Student: The target is the sporulation-specific protease YabG from Acetivibrio saccincola.

Target sequence: MALKIGDIVSRKSYGSDILFEVVDIKRKGNKKIALLNALFFRLEADAPETDLVIYKKQSIQKKVLL

Starting binder: SNEAVTILESVIKEIEEKSGLTVKKTKPKRKGKPNPEIIDEAAEKVASVALDIAETDPEAALKIAENHLEAAKEAVAEAES

A model of the two together, with the target as the first chain:
């Protein structure tokens, strides 16, 4: 599953305890680094793609199911 | 913010009823301050994601939902001060 701006994710290193939105994706060498804003908190983070659990885009999935 | 609390309490109850689990309150080691400006708008996104997760991992879903419920409650309490 490819990481996209707007995806809802959690961080494995935090124990997947809160949700973030991906607001930007940057490439550093061969790695993708996501810039994240927490959904409920004034918390910005960056994380490598490998630290993320990506949840399905809910709006796209709901439209397909209807 | 009271709306976010209502939404998240309802989702937690639904997950508990379907899974047979009971949510346990935890205190995350590190988080920012709750953001009351966007919590009500984001609450439906959190609820939707928690329900999707609960189909395969209800313990993870409850953990996520409870942490966000506590943030919503903190936002309400801070607005009163």
């Amino acid at each position: 599953m490819a990481l996209k701006i707007g995806d809802i994710v959690s961080r494995k290193s935090y124990g997947s305890d809160i949700l973030f939105e991906v607001v930007d994706i940057k490439r550093k060498g061969n790695k993708k680094i996501a810039l994240l804003n927490a959904l409920f908190f004034r918390l910005e983070a960056d994380a490598p793609e490998t630290d993320l659990v990506i949840y399905k885009k809910q709006s796209i999935q709901k439209k397909v199911l209807l | 913010s009271n709306e976010a609390v209502t939404i998240l309490e309802s989702v937690i109850k639904e997950i508990e009823e379907k899974s047979g689990l009971t949510v346990k309150k935890t205190k995350p080691k590190r988080k920012g301050k709750p953001n009351p400006e966007i919590i009500d708008e984001a609450a439906e996104k959190v609820a939707s994601v928690a329900l999707d997760i609960a189909e395969t991992d209800p313990e993870a879903a409850l953990k996520i939902a409870e942490n966000h419920l506590e943030a919503a409650k903190e936002a309400v309490a801070e607005a009163e001060s």

Tutor: All structures and binding changes here are computed predictions, unconfirmed by measurement.

Student: What do the binder substitutions Ser48Glu in helix 2 and His68Asn in helix 3 do?

Tutor: Predicted affinity decreases sharply. Ser48 has no stable contact, but His68 lies against target Ile18, Leu19 and Phe40 and hydrogen-bonds to Leu19's backbone. Losing that is a plausible cause, though the variant cannot be placed reliably.

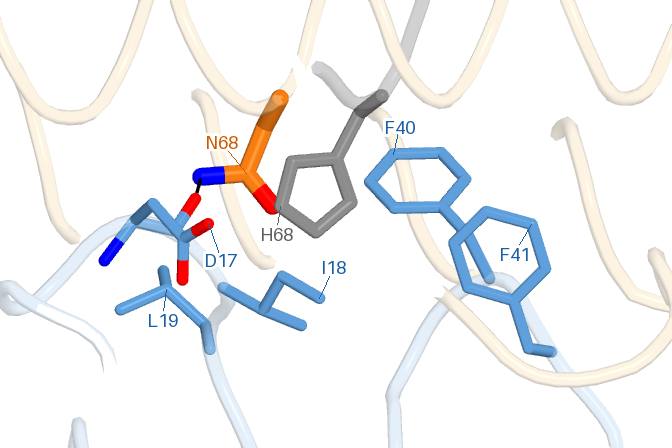
His68Asn near target Ile18, Leu19 and Phe40, with the old side chain gray, the new orange and target residues blue. Throughout, dashed lines are the polar contacts of just the one model drawn; some don't hold up in repeat predictions, and the text doesn't count them.

Student: And His68Trp alone?

Tutor: Again, predicted affinity decreases greatly. Tryptophan reaches target Phe40 and Phe41 but loses the bond to Leu19, and the binder shifts. Bulk apparently cannot replace histidine's combination of fit and hydrogen bonding.

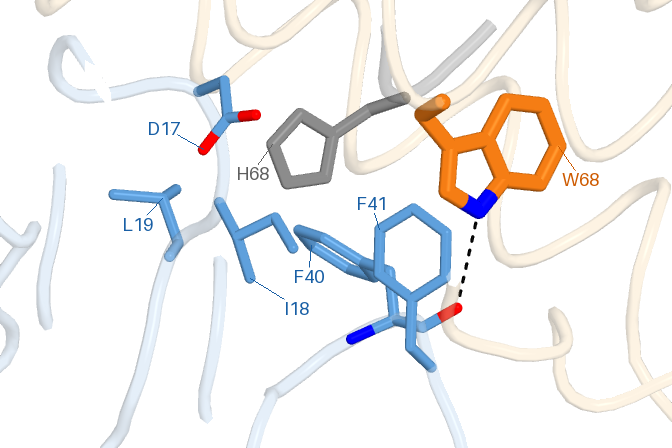
His68Trp beside target Leu19, Phe40 and Phe41.

Student: What about Val49Ala with Asp52Glu, in helix 2?

Tutor: Predicted affinity decreases. Val49 nestles against target Ile8, Leu19 and Tyr55, a patch alanine hardly reaches. Glu52 adds contact with target Lys56, which may not repay the lost hydrophobic packing.

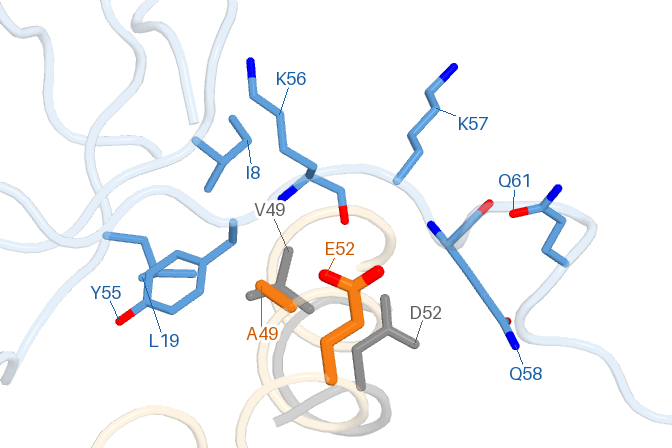
Val49Ala and Asp52Glu near target Ile8, Leu19, Tyr55 and Lys56.

Student: Ile39Arg and Ile53Thr, in the same helix?

Tutor: Predicted affinity is about unchanged. Position 39 lets go of target Phe40, and position 53 now only grazes target Tyr55. Binder Ala43 picks up Phe40, perhaps compensating. The starting binder remains the parent sequence.

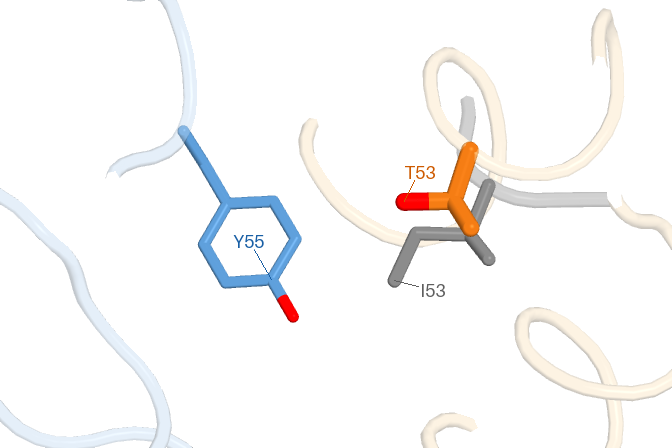
Ile53Thr beside target Tyr55.

Student: How does Pro28Phe, in the loop, fare with Asp52Val?

Tutor: This round leaves predicted affinity similar, so neither is kept. Proline only brushes target Asp17, whereas phenylalanine meets Asp17, Ile18 and Phe41. Binder position 52 stays disengaged. The added contacts bring no evident benefit.

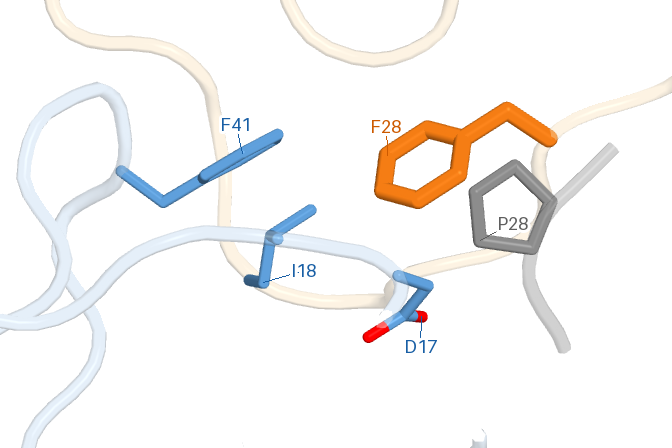
Pro28Phe with target Asp17, Ile18 and Phe41.

Student: And Gly32Arg, further along the loop?

Tutor: Predicted affinity decreases. Arginine rests on target Ile18 and Phe41, where glycine offers little, but the backbone hydrogen bond between binder Lys33 and target Arg42 disappears. Glycine's flexibility may permit the loop shape that bond needs.

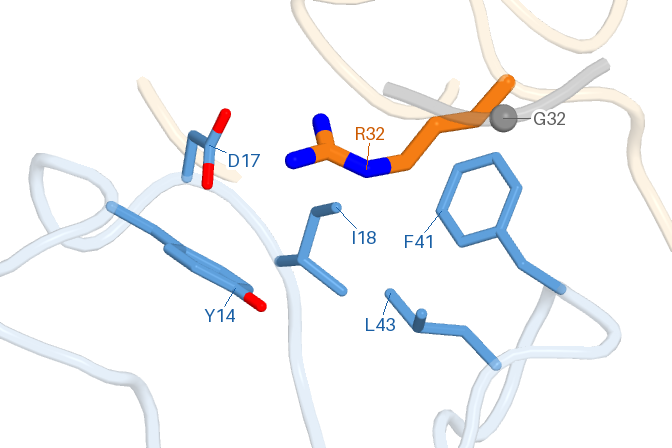
Gly32Arg near target Ile18 and Phe41, with the old binder overlaid on the new pose.

Student: What does Ile39Val do?

Tutor: It decreases predicted affinity. Valine still meets target Phe40, while binder Asn35 loses its packing against target Arg42. That loss also occurs in the neutral Ile39Arg round, so the contacts don't explain this result.

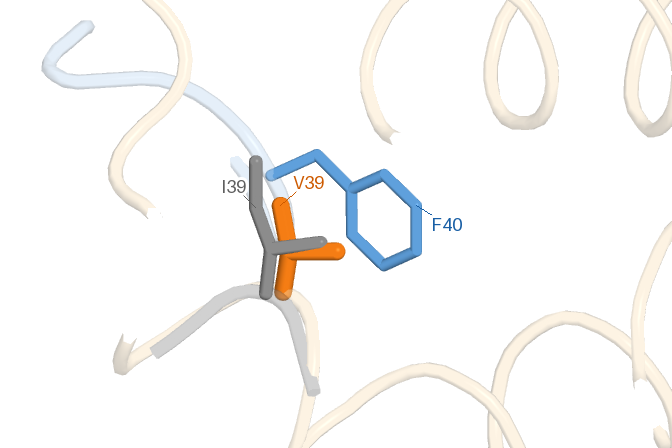
Ile39Val beside target Phe40.

Student: Lys45Leu in helix 2, with Ala71Gln in helix 3?

Tutor: The pair decreases predicted affinity. Leucine engages target Ile8, Leu39 and Gln58, where lysine makes little contact, and Gln71 retains target Phe40 and Phe41. However, the loop's backbone bond from Lys33 to target Arg42 is lost, possibly outweighing the gains.

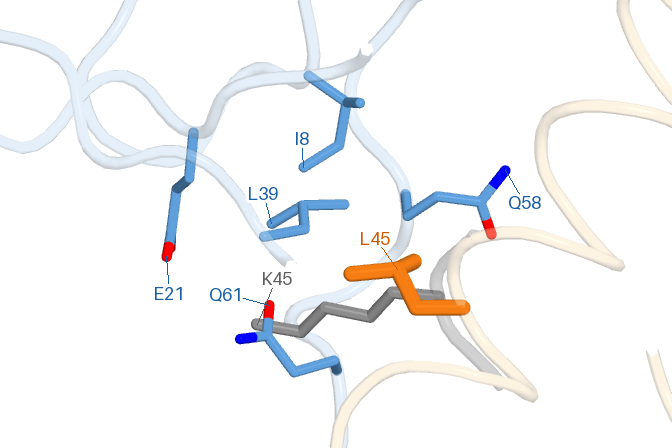
Lys45Leu among target Ile8, Leu39 and Gln58.

Student: What happens with Lys33Phe and Val49Pro?

Tutor: Predicted affinity decreases. Binder positions 33 and 35 lose their backbone bonds to target Arg42 and Phe40, respectively. Pro49 keeps target Ile8 and Leu19 but not Tyr55, and proline tends to disrupt helices. Either substitution could be responsible.

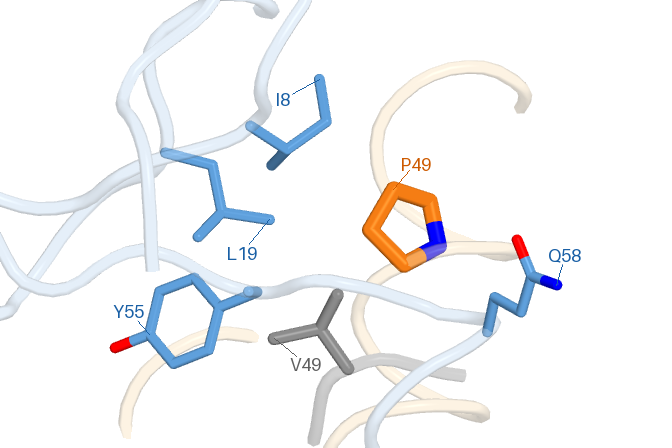
Val49Pro near target Ile8, Leu19 and Tyr55.

Student: And Pro34Ile, in the loop?

Tutor: There is a decrease in predicted affinity. Isoleucine touches target Phe41 but gives up proline's backbone hydrogen bond to target Arg42. The rigid proline ring may help hold the loop in shape.

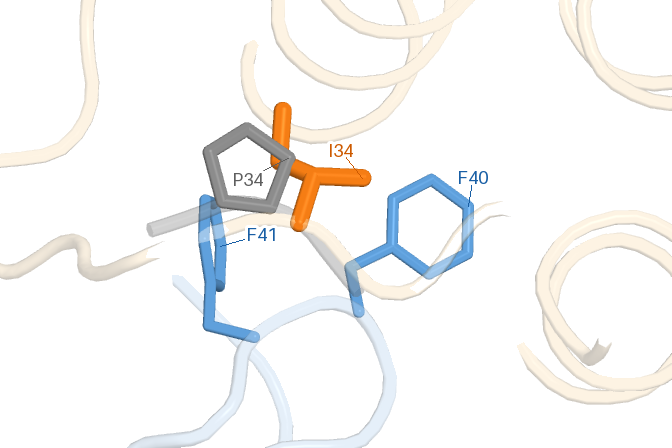
Pro34Ile beside target Phe40 and Phe41.

Student: What about Lys63Asn, in helix 3?

Tutor: Predicted affinity holds roughly steady, and the parent sequence stays. Lysine hydrogen-bonds to the backbone of target Gly15 and lies against Asp17, while asparagine only skims Ser16 and Asp17. Those lysine contacts seem dispensable here.

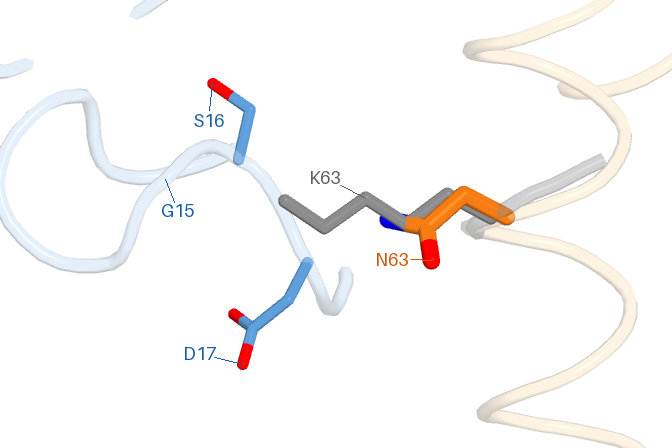
Lys63Asn near target Gly15, Ser16 and Asp17.

Student: Lys33Trp together with Asn67Arg, in helix 3?

Tutor: Predicted affinity increases, making this the parent sequence. Asn67 hydrogen-bonds to the backbone of target Asp17. Arginine instead forms a salt bridge with Asp17 and also lies along Ile18 and Phe41, so its charged tip and long stem seem well matched to this site. Trp33 keeps the backbone bond to target Arg42.

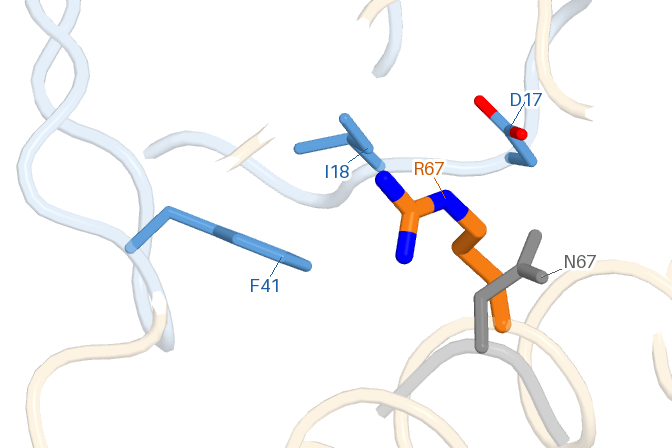
Asn67Arg with target Asp17, Ile18 and Phe41.

Student: What does Trp33Lys do to that parent sequence?

Tutor: It increases predicted affinity and is carried forward. The backbone bond to target Arg42 persists, while binder Pro34 gains target Phe40 and binder His68 gains target Phe41. Tryptophan is therefore unnecessary, and Arg67 accounts for the advantage over the start.

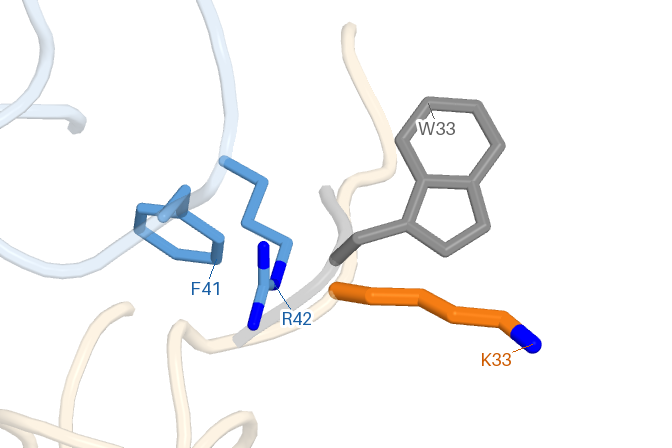
Trp33Lys beside target Phe41 and Arg42.

Student: And Lys63Tyr?

Tutor: Predicted affinity decreases steeply. Tyrosine sits against target Ser16 and Asp17 without bonding to Gly15, and binder Lys29 and Arg30 lose contacts with target Tyr14, Ile18 and Leu43. Since asparagine drops the same bond harmlessly in the earlier parent sequence, the ring's bulk is the likelier problem.

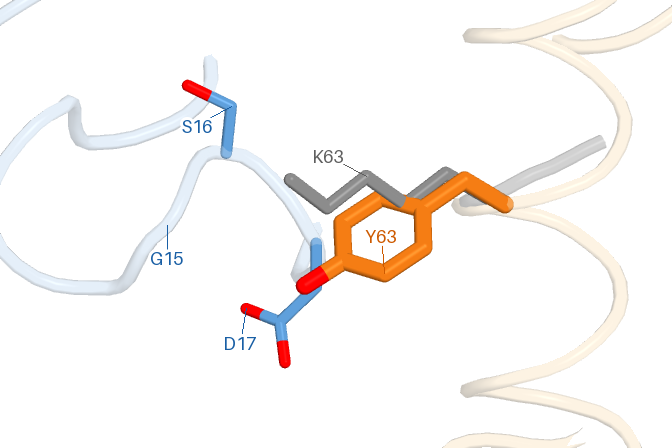
Lys63Tyr near target Gly15, Ser16 and Asp17.

Student: How about Ala50Leu, in helix 2, with Arg67Asn?

Tutor: A large decrease in predicted affinity follows. Asparagine regains its bond to the backbone of target Asp17 but forfeits the salt bridge and the contacts with Ile18 and Phe41. Position 50, previously disengaged, scarcely reaches target Leu19, and its share of the loss is unclear.

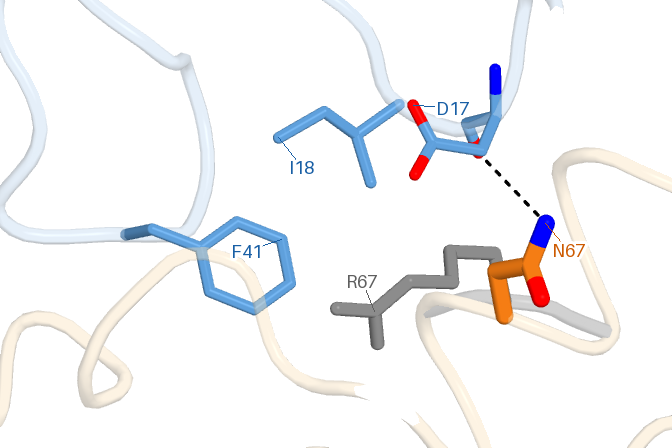
Arg67Asn with target Asp17, Ile18 and Phe41.

Student: And Arg67Asn with His68Asn?

Tutor: Predicted affinity decreases sharply here too. Both asparagines hydrogen-bond to the target backbone, but neither reaches target Phe40 or Phe41, and Arg67's salt bridge is gone. Hydrogen bonds apparently cannot make up for these losses.

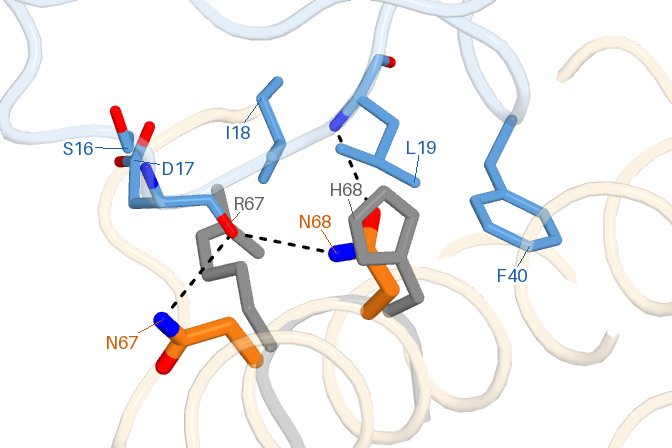
Arg67Asn and His68Asn near target Asp17, Ile18 and Leu19, with the old binder overlaid on the new pose.

Student: What about Ile64Leu and Arg67Val, both in helix 3?

Tutor: Together they decrease predicted affinity. Ile64 touches target Asp17, Leu19 and Tyr55, whereas leucine keeps only Leu19. Valine, short and uncharged, hardly reaches target Asp17 or Ile18. Both losses may contribute.

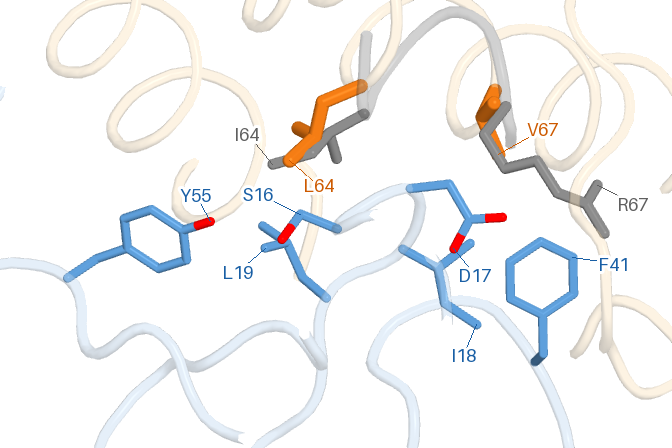
Ile64Leu and Arg67Val near target Asp17, Ile18, Leu19 and Tyr55.

Student: Which design comes out best overall?

Tutor: The starting binder with only Asn67Arg. Its predicted affinity exceeds the start's, and its interface is modelled with confidence.

Final binder: SNEAVTILESVIKEIEEKSGLTVKKTKPKRKGKPNPEIIDEAAEKVASVALDIAETDPEAALKIAERHLEAAKEAVAEAES

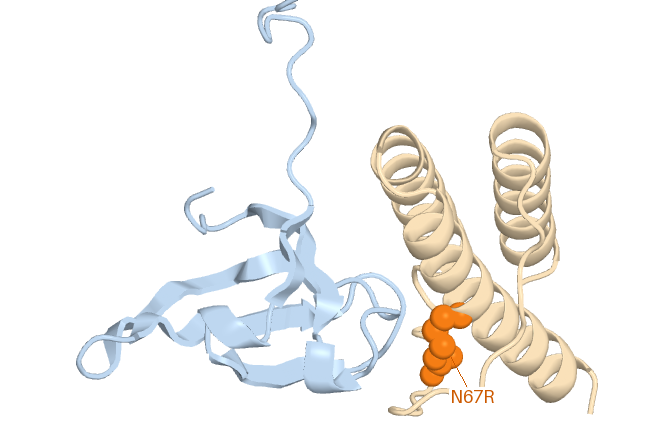
The final complex, with the target pale blue, the binder pale orange and the Asn67Arg side chain as orange spheres.

Student: So what does this target want from a binder?

Tutor: The predictions favor arginine at binder position 67, pairing with target Asp17 while covering Ile18 and Phe41. Beside it they favor His68, which combines a hydrogen bond to the backbone of target Leu19 with packing against Phe40 and its neighbors. Hydrophobic binder residues, including Ile39, Val46, Val49 and Ile64, cover target Ile8, Leu19, Phe40 and Tyr55. The binder loop does best keeping Gly32, Pro34 and its backbone bonds to target Phe40 and Arg42.

They disfavor tryptophan at 68 and tyrosine at 63 and, judging from paired substitutions, shorter side chains at 67 or 68 and alanine or proline at 49. Extra side-chain contacts appear to be a poor trade when they cost the loop its backbone bonds.